The starting design is a 63-residue helical minibinder, modelled with its first two helices against a putative 3-methyladenine DNA glycosylase.

Target: MKLDRSFYEQDTITVAQALLGCLLVSDIGGKDERTAGIIVETEAYRGENDPGSHAYKGKTKRNQTMYRKAGRAYIYLIYGKHFLFNVVTENPGTPGAVLVRALEPVLGIETMKQRRATPNIFNLTTGPGKLTQALGITIVHNGVDITGDLIWVEPYTTCEIQSSSRIGVTDNQMLRFFINQNKFVSNQ

Starting design: MATLDELYFRLTDLLLDAAEISPEFFERVWRAYQEFARTHPPSDLEGFERFLEEYERIVAAAQ

Predicted complex (target, then binder):
Amino acid sequence: MKLDRSFYEQDTITVAQALLGCLLVSDIGGKDERTAGIIVETEAYRGENDPGSHAYKGKTKRNQTMYRKAGRAYIYLIYGKHFLFNVVTENPGTPGAVLVRALEPVLGIETMKQRRATPNIFNLTTGPGKLTQALGITIVHNGVDITGDLIWVEPYTTCEIQSSSRIGVTDNQMLRFFINQNKFVSNQ
Amino acid sequence: MATLDELYFRLTDLLLDAAEISPEFFERVWRAYQEFARTHPPSDLEGFERFLEEYERIVAAAQ
Repeated sequence: MKLDRSFYEQDTITVAQALLGCLLVSDIGGKDERTAGIIVETEAYRGENDPGSHAYKGKTKRNQTMYRKAGRAYIYLIYGKHFLFNVVTENPGTPGAVLVRALEPVLGIETMKQRRATPNIFNLTTGPGKLTQALGITIVHNGVDITGDLIWVEPYTTCEIQSSSRIGVTDNQMLRFFINQNKFVSNQ
Repeated sequence: MATLDELYFRLTDLLLDAAEISPEFFERVWRAYQEFARTHPPSDLEGFERFLEEYERIVAAAQ
């Protein structure tokens, strides 16, 4: 059963933790190419109070999706080569977001291997740019409602959660969350 | 003179504008950029700016 909008309307840190162990599903490419993986690593970005957030300096054309309804995808290009997938959280006007950083592959593994051009299952979805490529997610999906039928999240398994500081962010807030001892958590 | 970060922001805007026209137009621009990036060093900021100017005109004409 797909997570509904009320799940995403919760506090950003709550959502970041609660997404761990859920299944992220993509029907991009059609039902014959459905891909899915367990969310094993997330990061919380708390909006205008968070130096690491795209919204720290306020609303821009680039980040306006962060200010819309919870449960929308916020997707952006980084370093000219990677699309990163975030879920908008909290009430409209509060630009909280959760970055999905890694998955454990579950469904459509051969499709993922083709998209990623690698036979190695541990190289399919073990990073934020890897997983979007594996799932077929690009900038055209920015703003997609993840309570809908193209990209969505389902409850799947329970897990033991650990936290750390965020990768590539200079502050020391403990806003990265991951499944303890999972082999698919990103290595840096 | 534009920085690499400013050029990446322009690329993102270009891709979004192309996607607003159609998925096919997005694919055209994205593949063209990937080809540019494969054949030009990252230090070629003038080449990147010319690429962006060309495709910005193409996308604007299609809107």

On binder helix 1, Y8 rests against the target's Y79 and G80, F9 against its R62, L11 against its L77, L16 against its I139 and A19 against its V140. On helix 2, F26 covers target T138, I139 and V140, W30 lies on target L77 and F83, and Y33 hydrogen-bonds to the backbone of target G80.

All structures and outcomes here come from computed predictions, not binding measurements.

## Design 1: position 11

What happens with L to A at position 11 of the binder?

Prediction: Little change is expected, so the starting design stays. Alanine only grazes target L77, while binder Y8 gains contacts with target I78 and the G80 backbone, perhaps compensating.

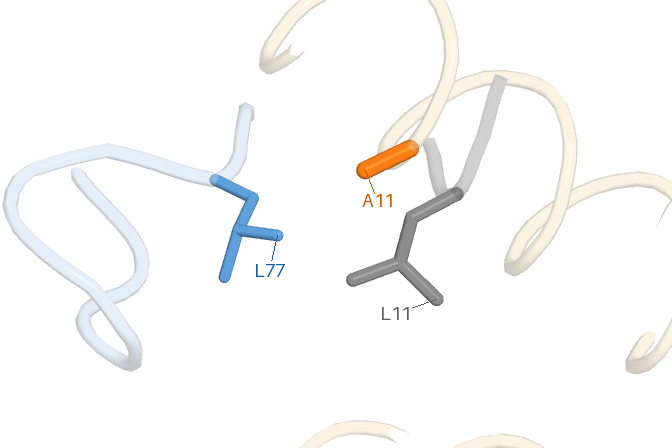
L to A at position 11 beside target L77, with the old side chain gray, the new one orange and target residues blue. Each close-up shows one of several predicted models, with close polar atoms joined by dashes; the discussion ignores those that don't recur across predictions.

## Design 2: positions 16 and 26

How about L to G at position 16 with F to M at position 26?

Prediction: The pair is expected to hurt and is dropped. Both original residues touch target I139, and the variant cannot be placed reliably. Lost hydrophobic packing or a helix loosened by glycine could be responsible.

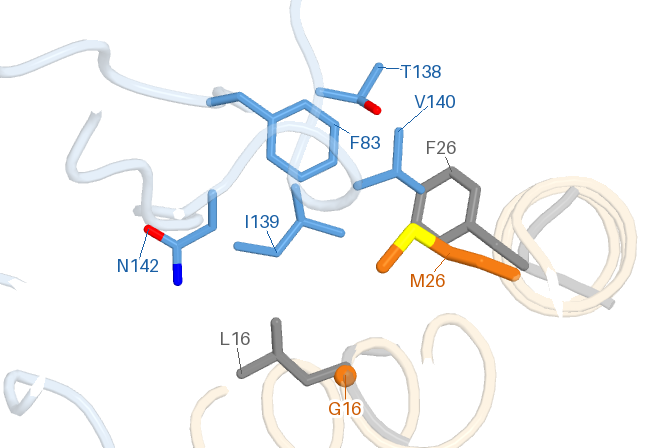
L to G at position 16 and F to M at position 26, overlaid on the earlier pose near target T138, I139 and V140.

## Design 3: positions 9 and 39

What comes of F to H at position 9 plus T to R at position 39?

Prediction: This is roughly a tie, and neither mutation is kept. Binder F9 leans on target R62, while T39 has no lasting partner. The new pose is too uncertain to interpret.

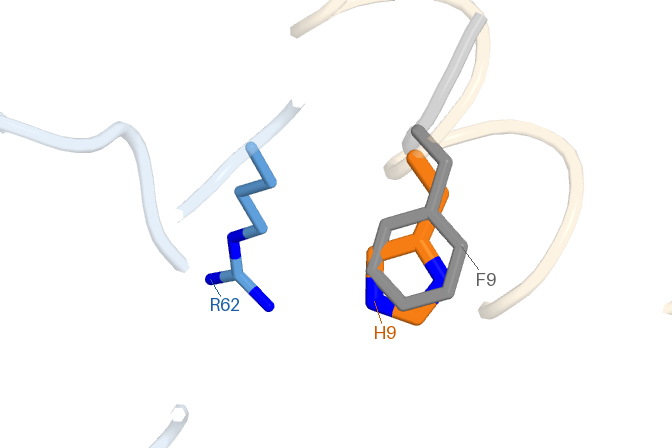
F to H at position 9 beside target R62.

## Design 4: position 30

What does W to L at position 30 do?

Prediction: Binding should be about the same, so tryptophan stays. Leucine offers less surface to target strand residues L77 and F83, but where it settles is unclear.

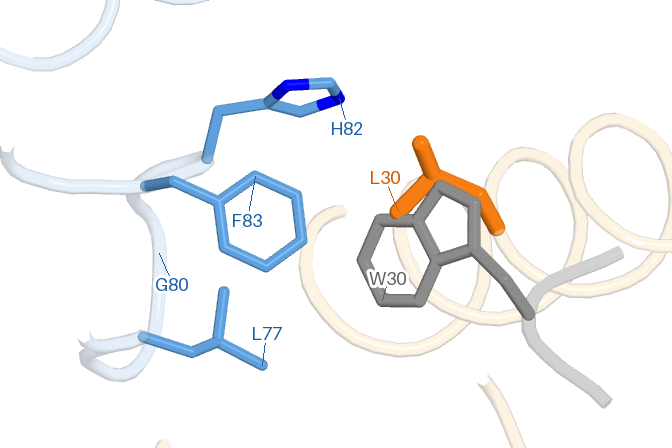
W to L at position 30 near target L77, H82 and F83.

## Design 5: position 30

And W to M at position 30?

Prediction: Methionine is expected to hurt and is discarded. No dependable pose emerges. Since leucine is tolerated, smaller size alone seems an unlikely cause, though methionine's flexibility might matter.

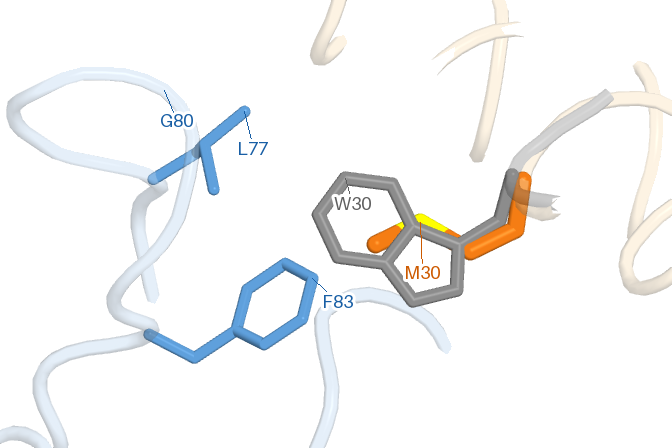
W to M at position 30 near target L77, G80 and F83.

## Design 6: position 9

How does F to E at position 9 fare?

Prediction: It is expected to help, making this the running best. Glutamate keeps phenylalanine's contact with target R62 and adds a salt bridge, so a negative charge probably suits this positive loop residue. Binder P23 also reaches target V140.

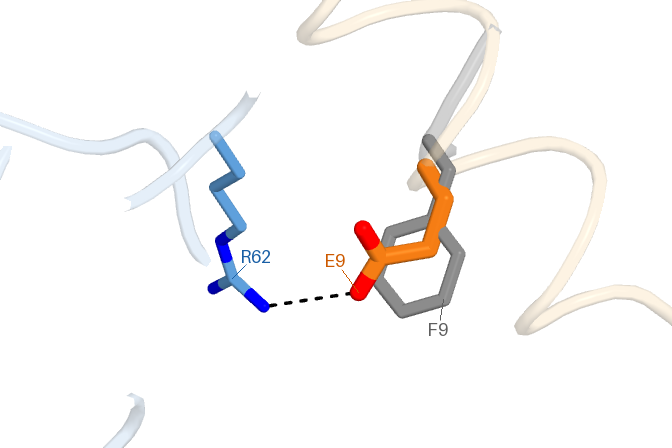
F to E at position 9 beside target R62.

## Design 7: position 30

With binder E9 in place, what does W to L at position 30 do?

Prediction: Here leucine is expected to help, and it carries forward. It leaves target L77 but stays on F83, and the pose shifts. Binder D5 gains a salt bridge to target R62, while binder D17 loses one to target K61.

Only E9 separates this from design 4, suggesting that it anchors an arrangement in which leucine fits better.

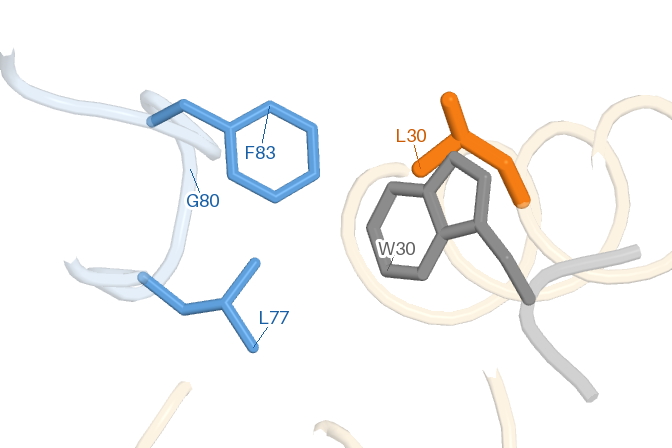
W to L at position 30 near target L77, G80 and F83.

## Design 8: positions 12 and 33

What about T to E at position 12 with Y to F at position 33?

Prediction: Together they are expected to help, and both join the running best. Like threonine, E12 touches target I139, but it also hydrogen-bonds to the target's L77 backbone and forms a salt bridge with its R62, as binder D5 loses its own. The ring at position 33 moves from target H82 to L77 and Y79, plausible partners for a nonpolar side chain. Either mutation could drive the gain.

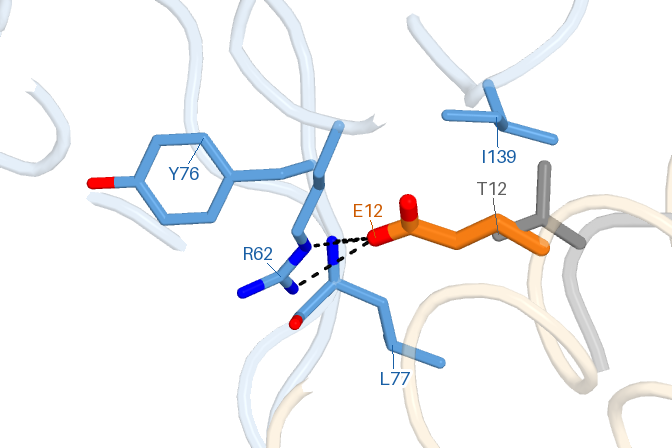
T to E at position 12 among target R62, L77 and I139.

## Design 9: positions 8 and 60

What follows from Y to L at position 8 and A to E at position 60?

Prediction: The combination is expected to help and becomes the running best. L8 still touches target R62 and Y79, without tyrosine's hydrogen bond to the Y79 backbone. Binder L4 now reaches target Y79 and D5 regains its salt bridge, perhaps because leucine leaves more room. Position 60, on helix 3, has no stable target contact before or after.

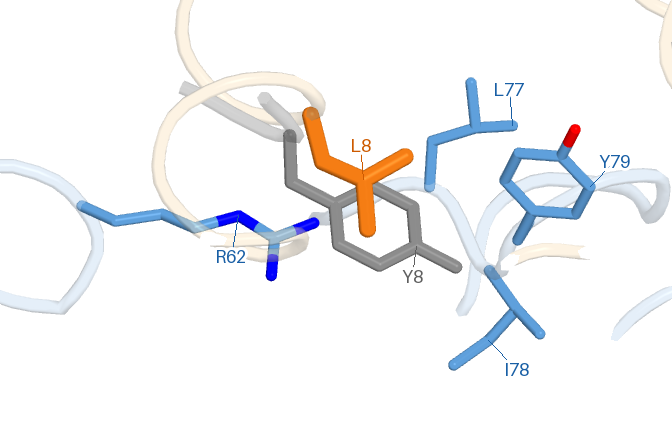
Y to L at position 8 near target R62, L77 and Y79.

## Design 10: positions 12 and 37

How do E to V at position 12 and A to L at position 37 fare?

Prediction: They are expected to hurt badly and are rejected. The pose becomes unreliable. Valine cannot reproduce glutamate's polar bonds to target R62 and L77, and leucine may crowd target Y79 where alanine fits. These possible costs cannot be separated.

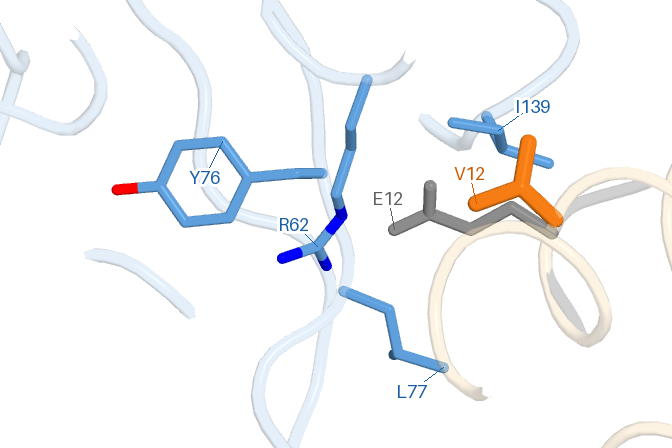
E to V at position 12, overlaid on the earlier pose near target R62, L77 and I139.

## Design 11: positions 19 and 34

What happens with A to Y at position 19 and Q to E at position 34?

Prediction: This pair is expected to help, so both are kept. Tyrosine rests on target V140, which alanine only brushes, while position 34 remains at the fringe of target H82. Binder L8 and E12 also pack against target L77. Fuller hydrophobic coverage may explain the gain, though neither mutation is tested alone.

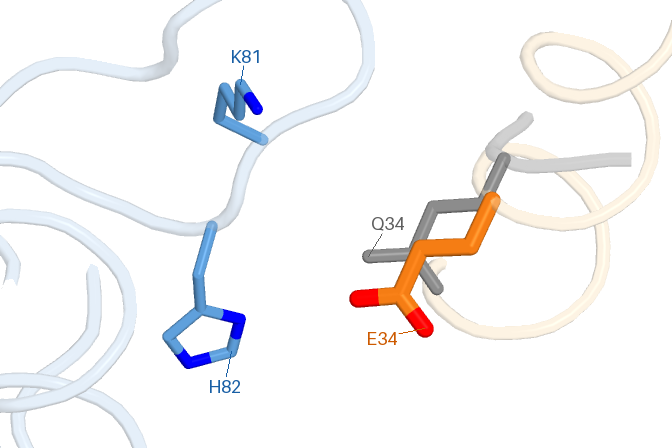
Q to E at position 34 beside target K81 and H82.

## Design 12: positions 13 and 33

What about D to Q at position 13 with F to W at position 33?

Prediction: No real difference is expected, and the running best stands. Position 13 loses a faint contact with target K61. Tryptophan keeps target Y79 and reaches L77 as binder L8 leaves it, possibly an even trade.

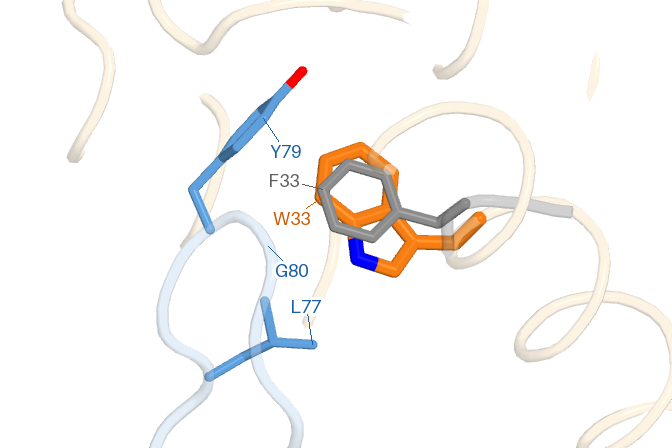
F to W at position 33 near target L77, Y79 and G80.

## Design 13: position 8

What does L to Y at position 8 do?

Prediction: Restoring tyrosine is expected to hurt greatly, so leucine stays. Tyrosine keeps target L77 and Y79, adds R62 and I78, and hydrogen-bonds to the Y79 backbone. However, binder L4 loses its packing against target Y79, as does E12 against target L77. The bulky ring may displace its neighbours, which supports a role for leucine in design 9.

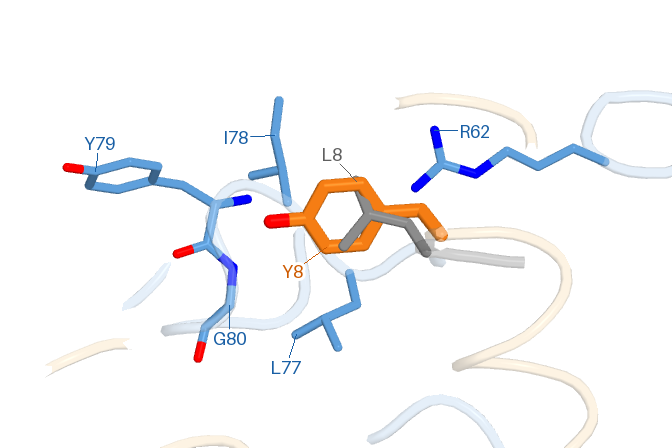
L to Y at position 8 among target R62, L77, I78 and Y79.

## Design 14: position 39

How does T to R at position 39 fare alone?

Prediction: It looks neutral and is not adopted. Neither side chain holds on to the target. Hydrogen bonds appear from binder E9 to target R62 and from binder P41 to target Y79, without evident benefit.

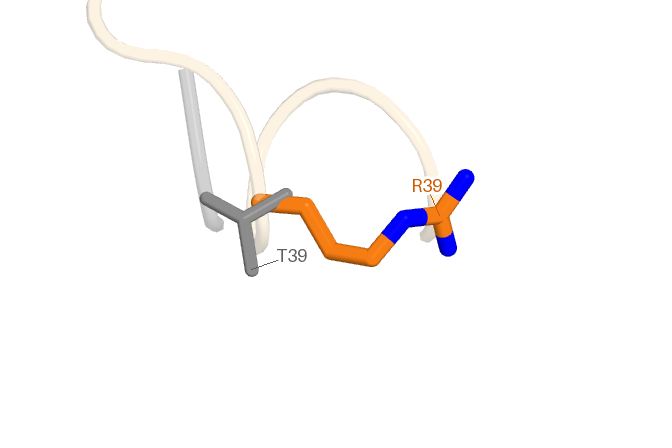
T to R at position 39, with no target residue near enough to draw.

## Design 15: positions 5 and 34

What comes of D to E at position 5 with E to L at position 34?

Prediction: These mutations are expected to hurt and are left out. Despite keeping its charge, position 5 loses the salt bridge to target R62, hinting that length matters. L34 meets target G80 and K81 where glutamate only skims H82, and binder L8 loses target L77. Either mutation could be at fault.

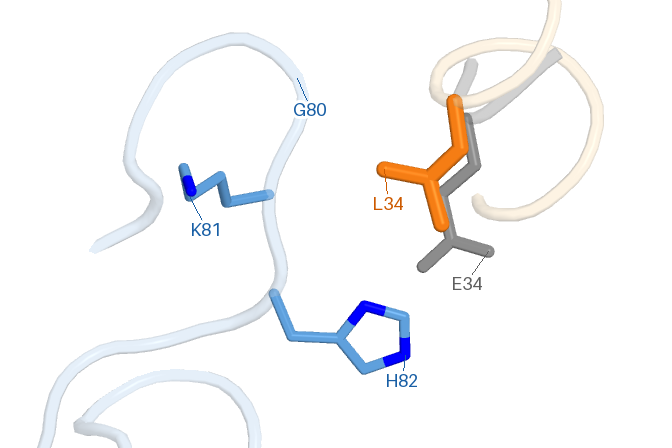
E to L at position 34 beside target G80, K81 and H82.

## What this target wants

Design 11 is the overall best, predicted to be far better than the start, with a confidently modelled interface. It carries L8, E9, E12, Y19, L30, F33, E34 and E60.

Final design: MATLDELLERLEDLLLDAYEISPEFFERVLRAFEEFARTHPPSDLEGFERFLEEYERIVEAAQ

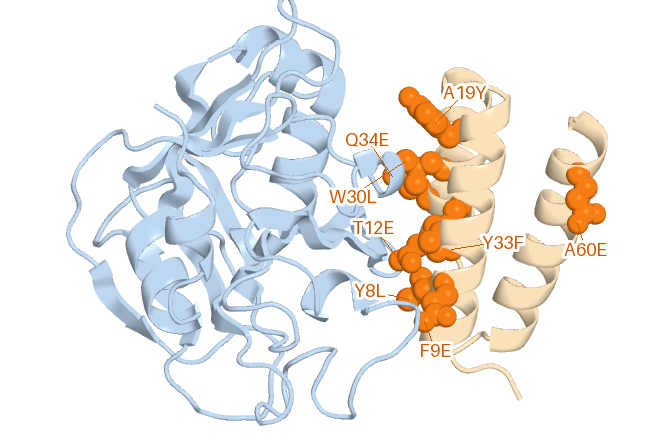
The final complex, with the target pale blue, the binder pale orange and side chains that differ from the start as orange spheres.

The predictions favor acidic side chains around target R62, supplied by binder D5, E9 and E12, with E12 also bonding to the target's L77 backbone. Of these, only E9 is tested alone.

Elsewhere they favor fitted hydrophobic surfaces. Binder L4, L8, F33, A37, P42 and F48 surround target Y79. Binder L8 and L11 cover target L77, and L15 and L30 meet target F83. Binder L16 and the aromatic Y19 and F26 cover the target's I139 and V140 patch.

The predictions argue against returning to tyrosine at position 8 and, in the starting design, against methionine at 30. Paired mutations also cast doubt on glycine at 16 with methionine at 26, valine at 12 with leucine at 37, and glutamate at 5 with leucine at 34. Overall, they favor side chains that fit alongside their neighbours over those that simply touch more of the target.